The target is anthranilate synthase component 2.

Target sequence: MLLMIDNYDSFTYNLVQYFGELKAEVKVVRNDELSVEQIEALAPERIVLSPGPCTPNEAGVSLAVIERFAGKLPLLGVCLGHQSIGQAFGGEVVRARQVMHGKTSPIHHKDLGVFAGLANPLTVTRYHSLVVKRESLPECLEVTAWTQHADGSLDEIMGVRHKTLNVEGVQFHPESILTEQGHELLANFLRQQGGVRGEGN

Starting minibinder: DEERKRRAEREYKAMFQYFKNYAEYNYPKPKSKEERKRKARTALKFMLEFAELFNLDEDEVEERIEDYKRRFIN

Predicted structure:
Amino acid sequence: MLLMIDNYDSFTYNLVQYFGELKAEVKVVRNDELSVEQIEALAPERIVLSPGPCTPNEAGVSLAVIERFAGKLPLLGVCLGHQSIGQAFGGEVVRARQVMHGKTSPIHHKDLGVFAGLANPLTVTRYHSLVVKRESLPECLEVTAWTQHADGSLDEIMGVRHKTLNVEGVQFHPESILTEQGHELLANFLRQQGGVRGEGN
Amino acid sequence: DEERKRRAEREYKAMFQYFKNYAEYNYPKPKSKEERKRKARTALKFMLEFAELFNLDEDEVEERIEDYKRRFIN
Repeated sequence: MLLMIDNYDSFTYNLVQYFGELKAEVKVVRNDELSVEQIEALAPERIVLSPGPCTPNEAGVSLAVIERFAGKLPLLGVCLGHQSIGQAFGGEVVRARQVMHGKTSPIHHKDLGVFAGLANPLTVTRYHSLVVKRESLPECLEVTAWTQHADGSLDEIMGVRHKTLNVEGVQFHPESILTEQGHELLANFLRQQGGVRGEGN
Repeated sequence: DEERKRRAEREYKAMFQYFKNYAEYNYPKPKSKEERKRKARTALKFMLEFAELFNLDEDEVEERIEDYKRRFIN
């Protein structure tokens, strides 16, 4: 069973539908509905942290879930969930250089994790005003996707993963019809097993 | 095709709710009334372009767009 932590987001239903189309058994729990101990009692195989408003500090149990389950099962954070993963490992969530409300961007990626085998660059849909500050990214996390300035240098982080654990985040919305290969990206997540990444991944 | 249109309709509803919540909470707070209206107009433009791209129901789209204008632009 895949447990979706819903951060009271308008897009959570679409994300659930994408996982359902991939034949995942999805259970949805609001970020203030269950304690971390009650979530552990559900014995989920994997957890997804949904998009949502505000900052990780207002995302209910999201930060505590990351702390408890990182290294125990696969975790994916989407938008606010991605920011929560960044923050939980010591990164700083700050205002984006350019606020994105309903725009698509090309992103570049390292062909790692959820990006394995996807087009590069990849067109994605963005609905966010906050990002994980590039210079604050803790050593245990690595950048897996980014936007570029006109000169080709990294602008903003669009994806991260833990260097050794099955913990990943994406800043954009894979559940958007305007995001290329959203189903394939989520299928890559569904192939992850356990909390520690296998060698060669 | 018909499935692609259904997915677009679901996303349009989610997008519309997202932009209502964004405008309502005003986070991060815009620095002026003009900035707030400019952000709302940008959101409106995207919603209209999305609806046109997927040939969504014009009557339903118009009703939602007018509601958004009334709340956040006018």

Nothing was measured; all structures and binding outcomes are computed.

Round 1 makes R4V in the first helix of the starting parent, where the arginine rests against target I177. The variant's predicted affinity is maintained, and the parent stays. Valine only grazes I177, which suggests that this contact contributes little.

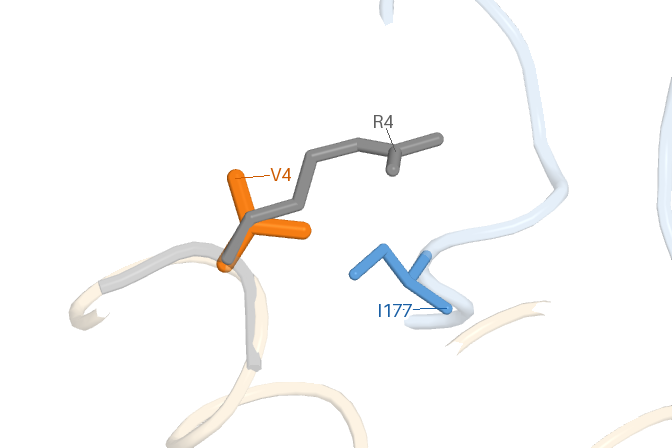
R4V beside target I177, with the old side chain in gray, the new one in orange and the target in blue. Here and below, any dashes link polar atoms that lie close in one sampled model; the text counts only contacts that most of the models share.

Round 2 tries R10I, replacing an arginine that forms a salt bridge with target E21. Engineered into the parent, the mutation preserves modelled binding and is not kept. Isoleucine lies against target Y13 instead, so either the salt bridge is dispensable or the new packing offsets its loss.

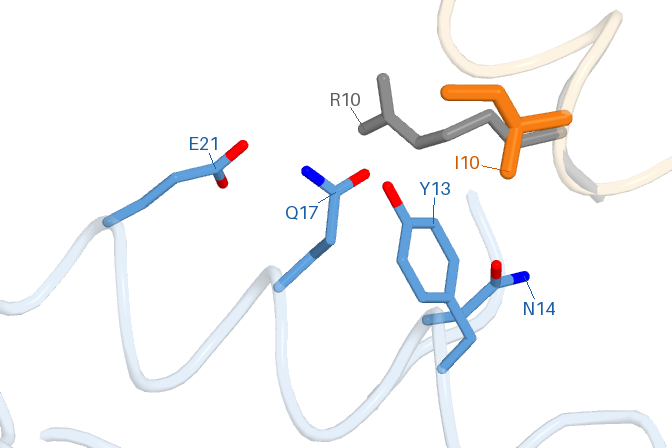
R10I with target Y13, N14, Q17 and E21.

Round 3 tests F19R, at a ring that sits against target H101 and Y127. This aromatic-to-charged mutation in the binder is predicted to weaken binding greatly and is dropped. The variant cannot be placed reliably on the target. A flexible, charged side chain is probably a poor substitute for a ring packed against two others.

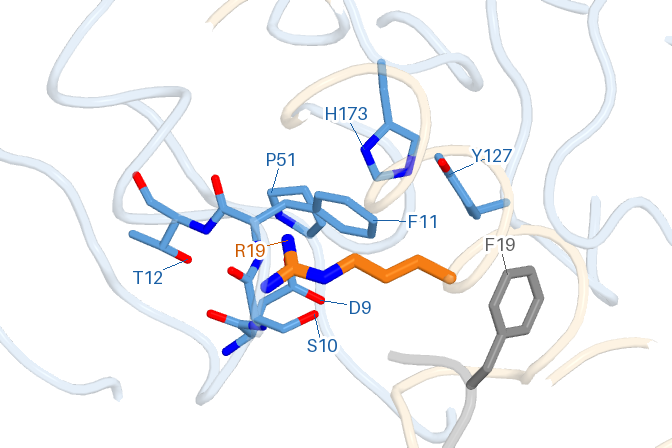
F19R laid onto the parent's pose, near target residues including F11, Y127 and H173.

Round 4 makes A14I, where alanine touches target S10 and F11 and hydrogen-bonds to S10 through its backbone. The modelled interface is plausibly as stable as before, and the parent stands. Isoleucine also reaches target N14, but the backbone bond and binder R10's salt bridge disappear, so gains and losses may cancel.

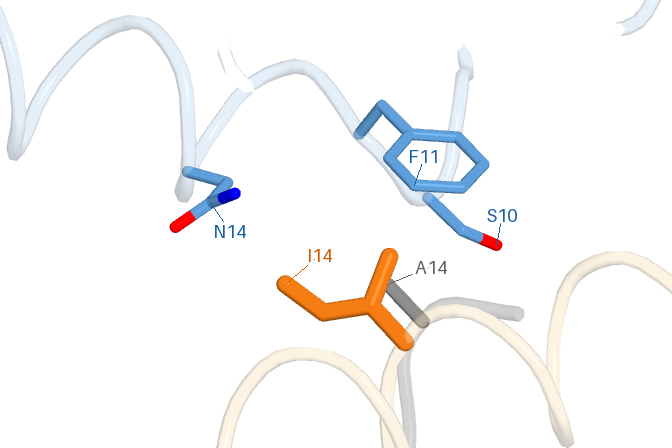
A14I with target S10, F11 and N14.

Round 5 introduces T42E in the second helix, where threonine has no lasting contact with the target. With T42E installed, the design is expected to be a superior binder, and it becomes the parent. Glutamate makes no lasting contact either, although binder Y22 gains a hydrogen bond to target H101. The benefit may be indirect; contacts at position 42 do not explain it.

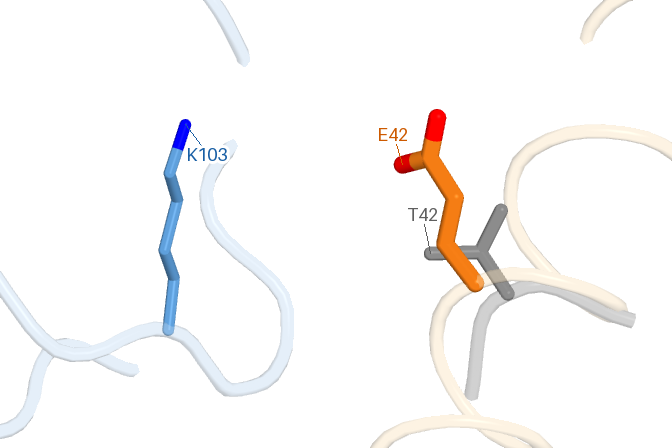
T42E with target K103.

Round 6 tries E11S in the first helix, where glutamate lies against target S176 and hydrogen-bonds to both that residue and the backbone of target I177. Carrying E11S, the computed complex appears far less stable than the parent, so glutamate stays. Serine only brushes target N14 and I177, and binder R4 and M15 lose their packing on target I177 and F11, respectively. Serine is probably too short to supply the bonds that hold the helix to this loop.

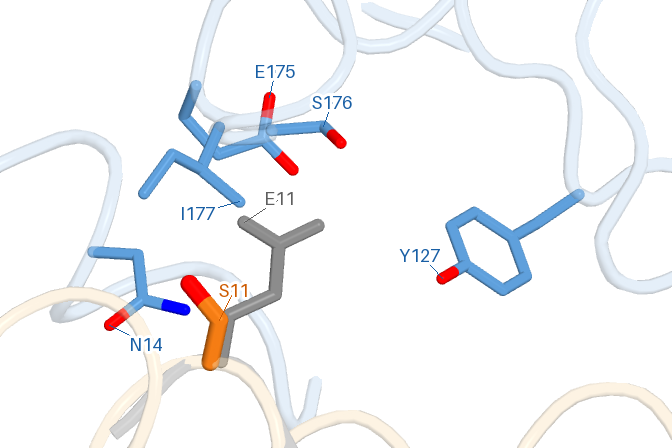
E11S with target N14, Y127, E175, S176 and I177.

Round 7 combines E3A+R10M+E35Q. In the parent, E3 lies near the like-charged target E21, R10 rests on target Q17, and E35 skims target R95. The variant's predicted affinity is unchanged, and it is set aside. Methionine spreads over target Y13, N14 and Q17, while A3 and Q35 make no persistent contact. Binder A14 and Y22 lose their hydrogen bonds, perhaps offsetting the added packing and reduced repulsion.

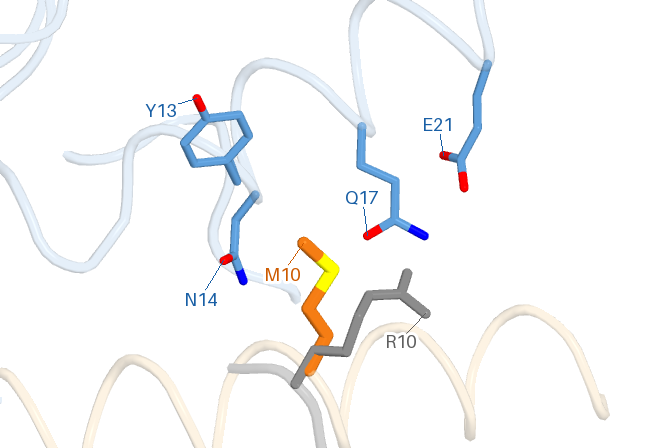
R10M with target Y13, N14, Q17 and E21.

Round 8 tests Y22S+Y27H+F54P. Binder Y22 touches and hydrogen-bonds to target H101, Y27 in the loop meets target C54 and T55, and F54 in the second helix covers target I177 and L178. Engineered into the parent, the mutations sharply loosen predicted binding and are discarded. No dependable bound arrangement emerges. Lost aromatic packing and a proline within a helix are both plausible causes, but their effects cannot be separated.

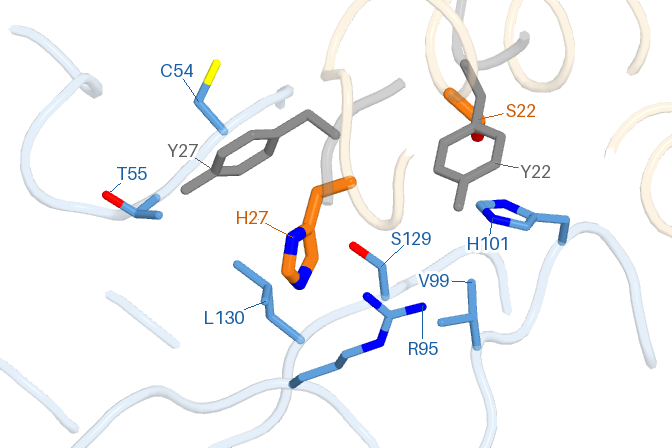
Y27H and Y22S laid onto the parent's pose, near target residues including C54, T55 and H101.

Round 9 makes K29Y, where lysine hydrogen-bonds through its backbone to target R95. This loop mutation in the binder strengthens predicted binding and joins T42E in the parent. Tyrosine lies against target R95, S129 and L130, while binder P28 gains contact with target C54 and L130, and binder K39 with target V99. The ring probably seats the loop more fully, outweighing losses that include binder Y22's hydrogen bond and Y27's contact with target T55.

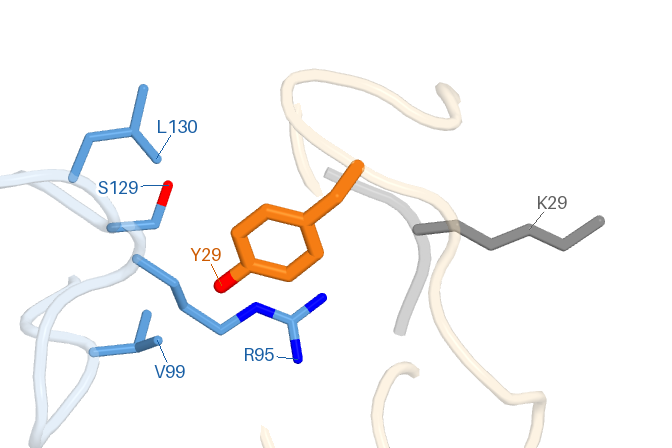
K29Y with target R95, V99, S129 and L130, the old binder laid onto the new pose.

Round 10 combines Y22F+Y29F+K39Q. Binder Y22 touches target H101, Y29 covers target R95, S129 and L130, and K39 meets target V99 and hydrogen-bonds to its backbone. The modelled interface after these mutations is plausibly as stable as before, and none is kept. Both phenylalanines retain the tyrosines' packing partners, while glutamine hardly reaches V99. The rings therefore seem to matter more than their hydroxyls.

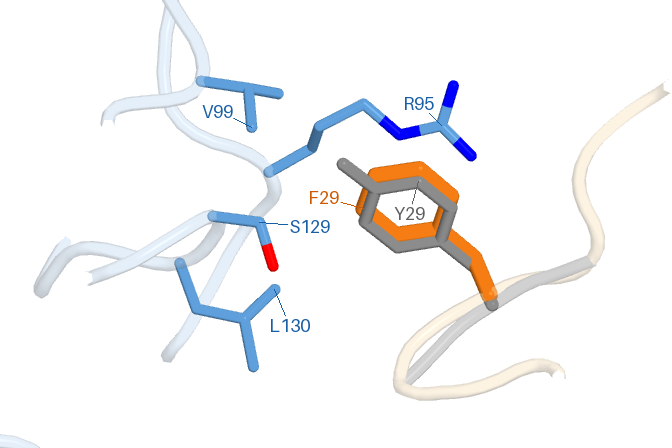
Y29F with target R95, V99, S129 and L130.

Round 11 tries E11N+F46W+F54Y. Binder E11 bonds to target S176 and I177, F46 sits against target G102, Y127 and L178, and F54 against target I177 and L178. With these installed, the design is expected to be a much inferior binder and is dropped. Its placement on the target is uncertain. A shorter residue 11 may lose its bonds, as serine does, but the larger or more polar rings could also be responsible.

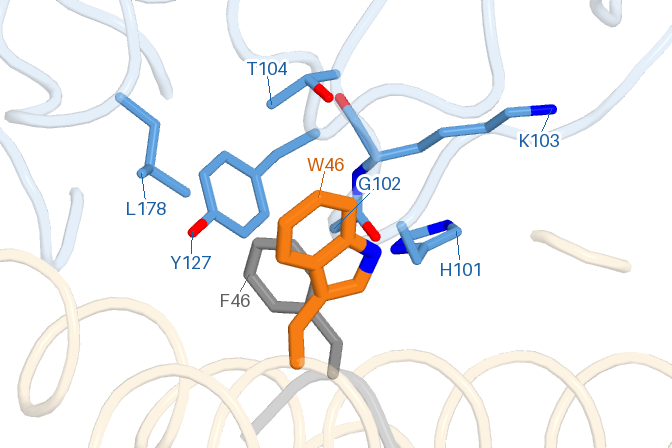
F46W laid onto the parent's pose, near target residues including G102, Y127 and L178.

Round 12 makes F19H, where phenylalanine now contacts target H101, G102 and Y127. Carrying F19H, the computed complex appears less stable than the parent, which is retained. Histidine keeps H101 and Y127 but loses G102. Together with the arginine result, this suggests that the site prefers a nonpolar ring, with a smaller polar one only a partial substitute.

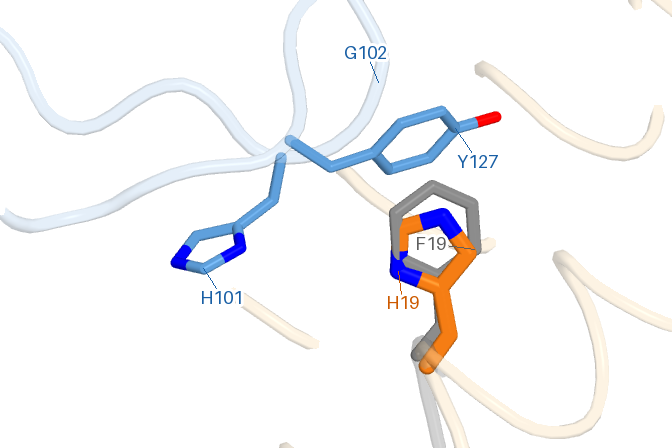
F19H with target H101, G102 and Y127.

Round 13 tests L53K in the second helix, where leucine just brushes target L178. The variant's predicted affinity is maintained, and the parent stays. Lysine settles against L178, possibly through its hydrocarbon stem, but the added contact seems to count for little.

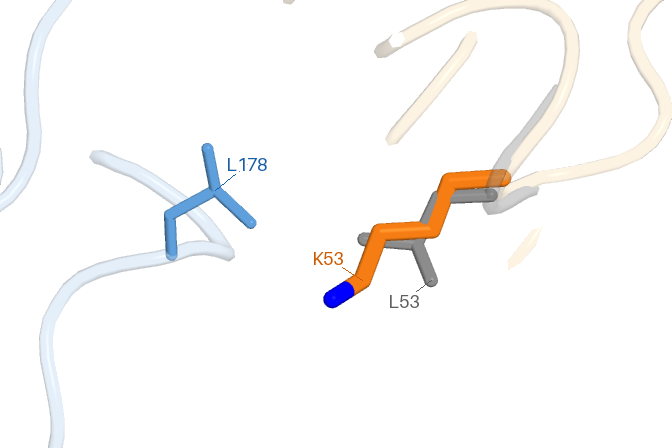
L53K with target L178.

Round 14 combines Y12F+Y22W+K39D. Binder Y12 has no persistent target contact, Y22 touches target H101, and K39 rests on target V99 and bonds to its backbone. Engineered into the parent, the mutations tighten predicted binding, and all three are carried forward. Tryptophan hydrogen-bonds to target H101 and lies against both it and target S129. Aspartate also meets H101, binder Y18 gives up its contacts there, and F12 remains unengaged. A better fit around the histidine may explain the gain, though no single mutation can be credited.

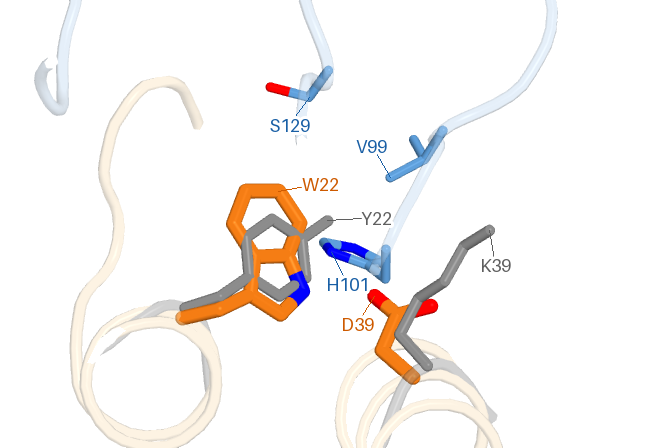
Y22W and K39D with target V99, H101 and S129.

Round 15 tries R4E+R41K+F46I. Binder R4 touches target I177, R41 has no lasting partner on the target, and F46 lies against target G102, Y127 and L178. This triple mutation in the binder weakens predicted binding and is not kept. E4 only grazes I177, K41 stays unengaged, and isoleucine meets target G102 and K103 but misses Y127 and L178. Binder F19, Y27 and P28 also lose contacts, although binder R10 and Y18 gain some. Losing the ring at 46 is a likely cause, since R4V is tolerated, but F46I is not tested alone.

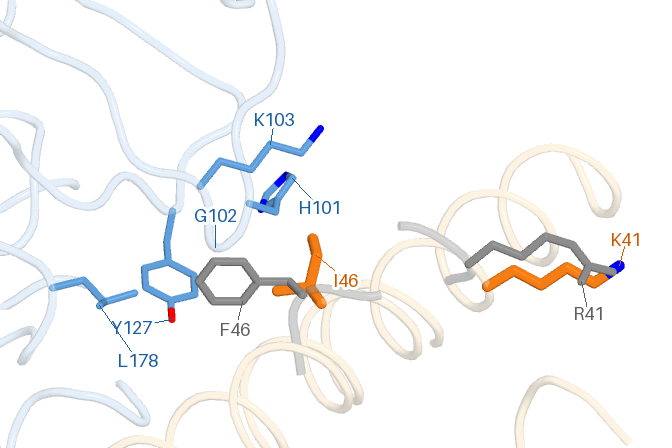
F46I and R41K with target H101, G102, K103, Y127 and L178.

The best design is the parent from round 14, carrying Y12F+Y22W+K29Y+K39D+T42E. It is predicted to bind far better than the starting design, with a confidently modelled interface.

Its sequence: DEERKRRAEREFKAMFQYFKNWAEYNYPYPKSKEERKRDAREALKFMLEFAELFNLDEDEVEERIEDYKRRFIN

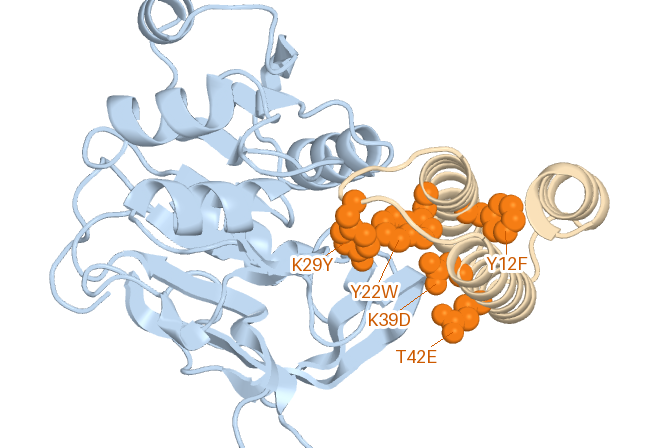
The whole final complex, with the target in pale blue, the binder in pale orange and the mutated side chains as orange spheres.

The predictions favor a broad aromatic face with a polar anchor. Keep binder E11, which is long enough to hydrogen-bond to target S176 and the I177 backbone, and binder F19, a nonpolar ring against target H101, G102 and Y127. Binder F46, F50 and F54 cover the hydrophobic patch at target I177 and L178, although F50 is untested and the others are changed only in combination. An aromatic residue at binder position 29 suits target R95, S129 and L130. Binder W22 and D39 around target H101 are favored as a set with F12, and binder E42 helps for reasons that remain unclear.

Binder positions 4, 10, 14 and 53 tolerate the substitutions tried without predicted gain. The predictions argue against shortening E11, putting charge or polarity at 19 and, less certainly, replacing the phenylalanines at 46 and 54.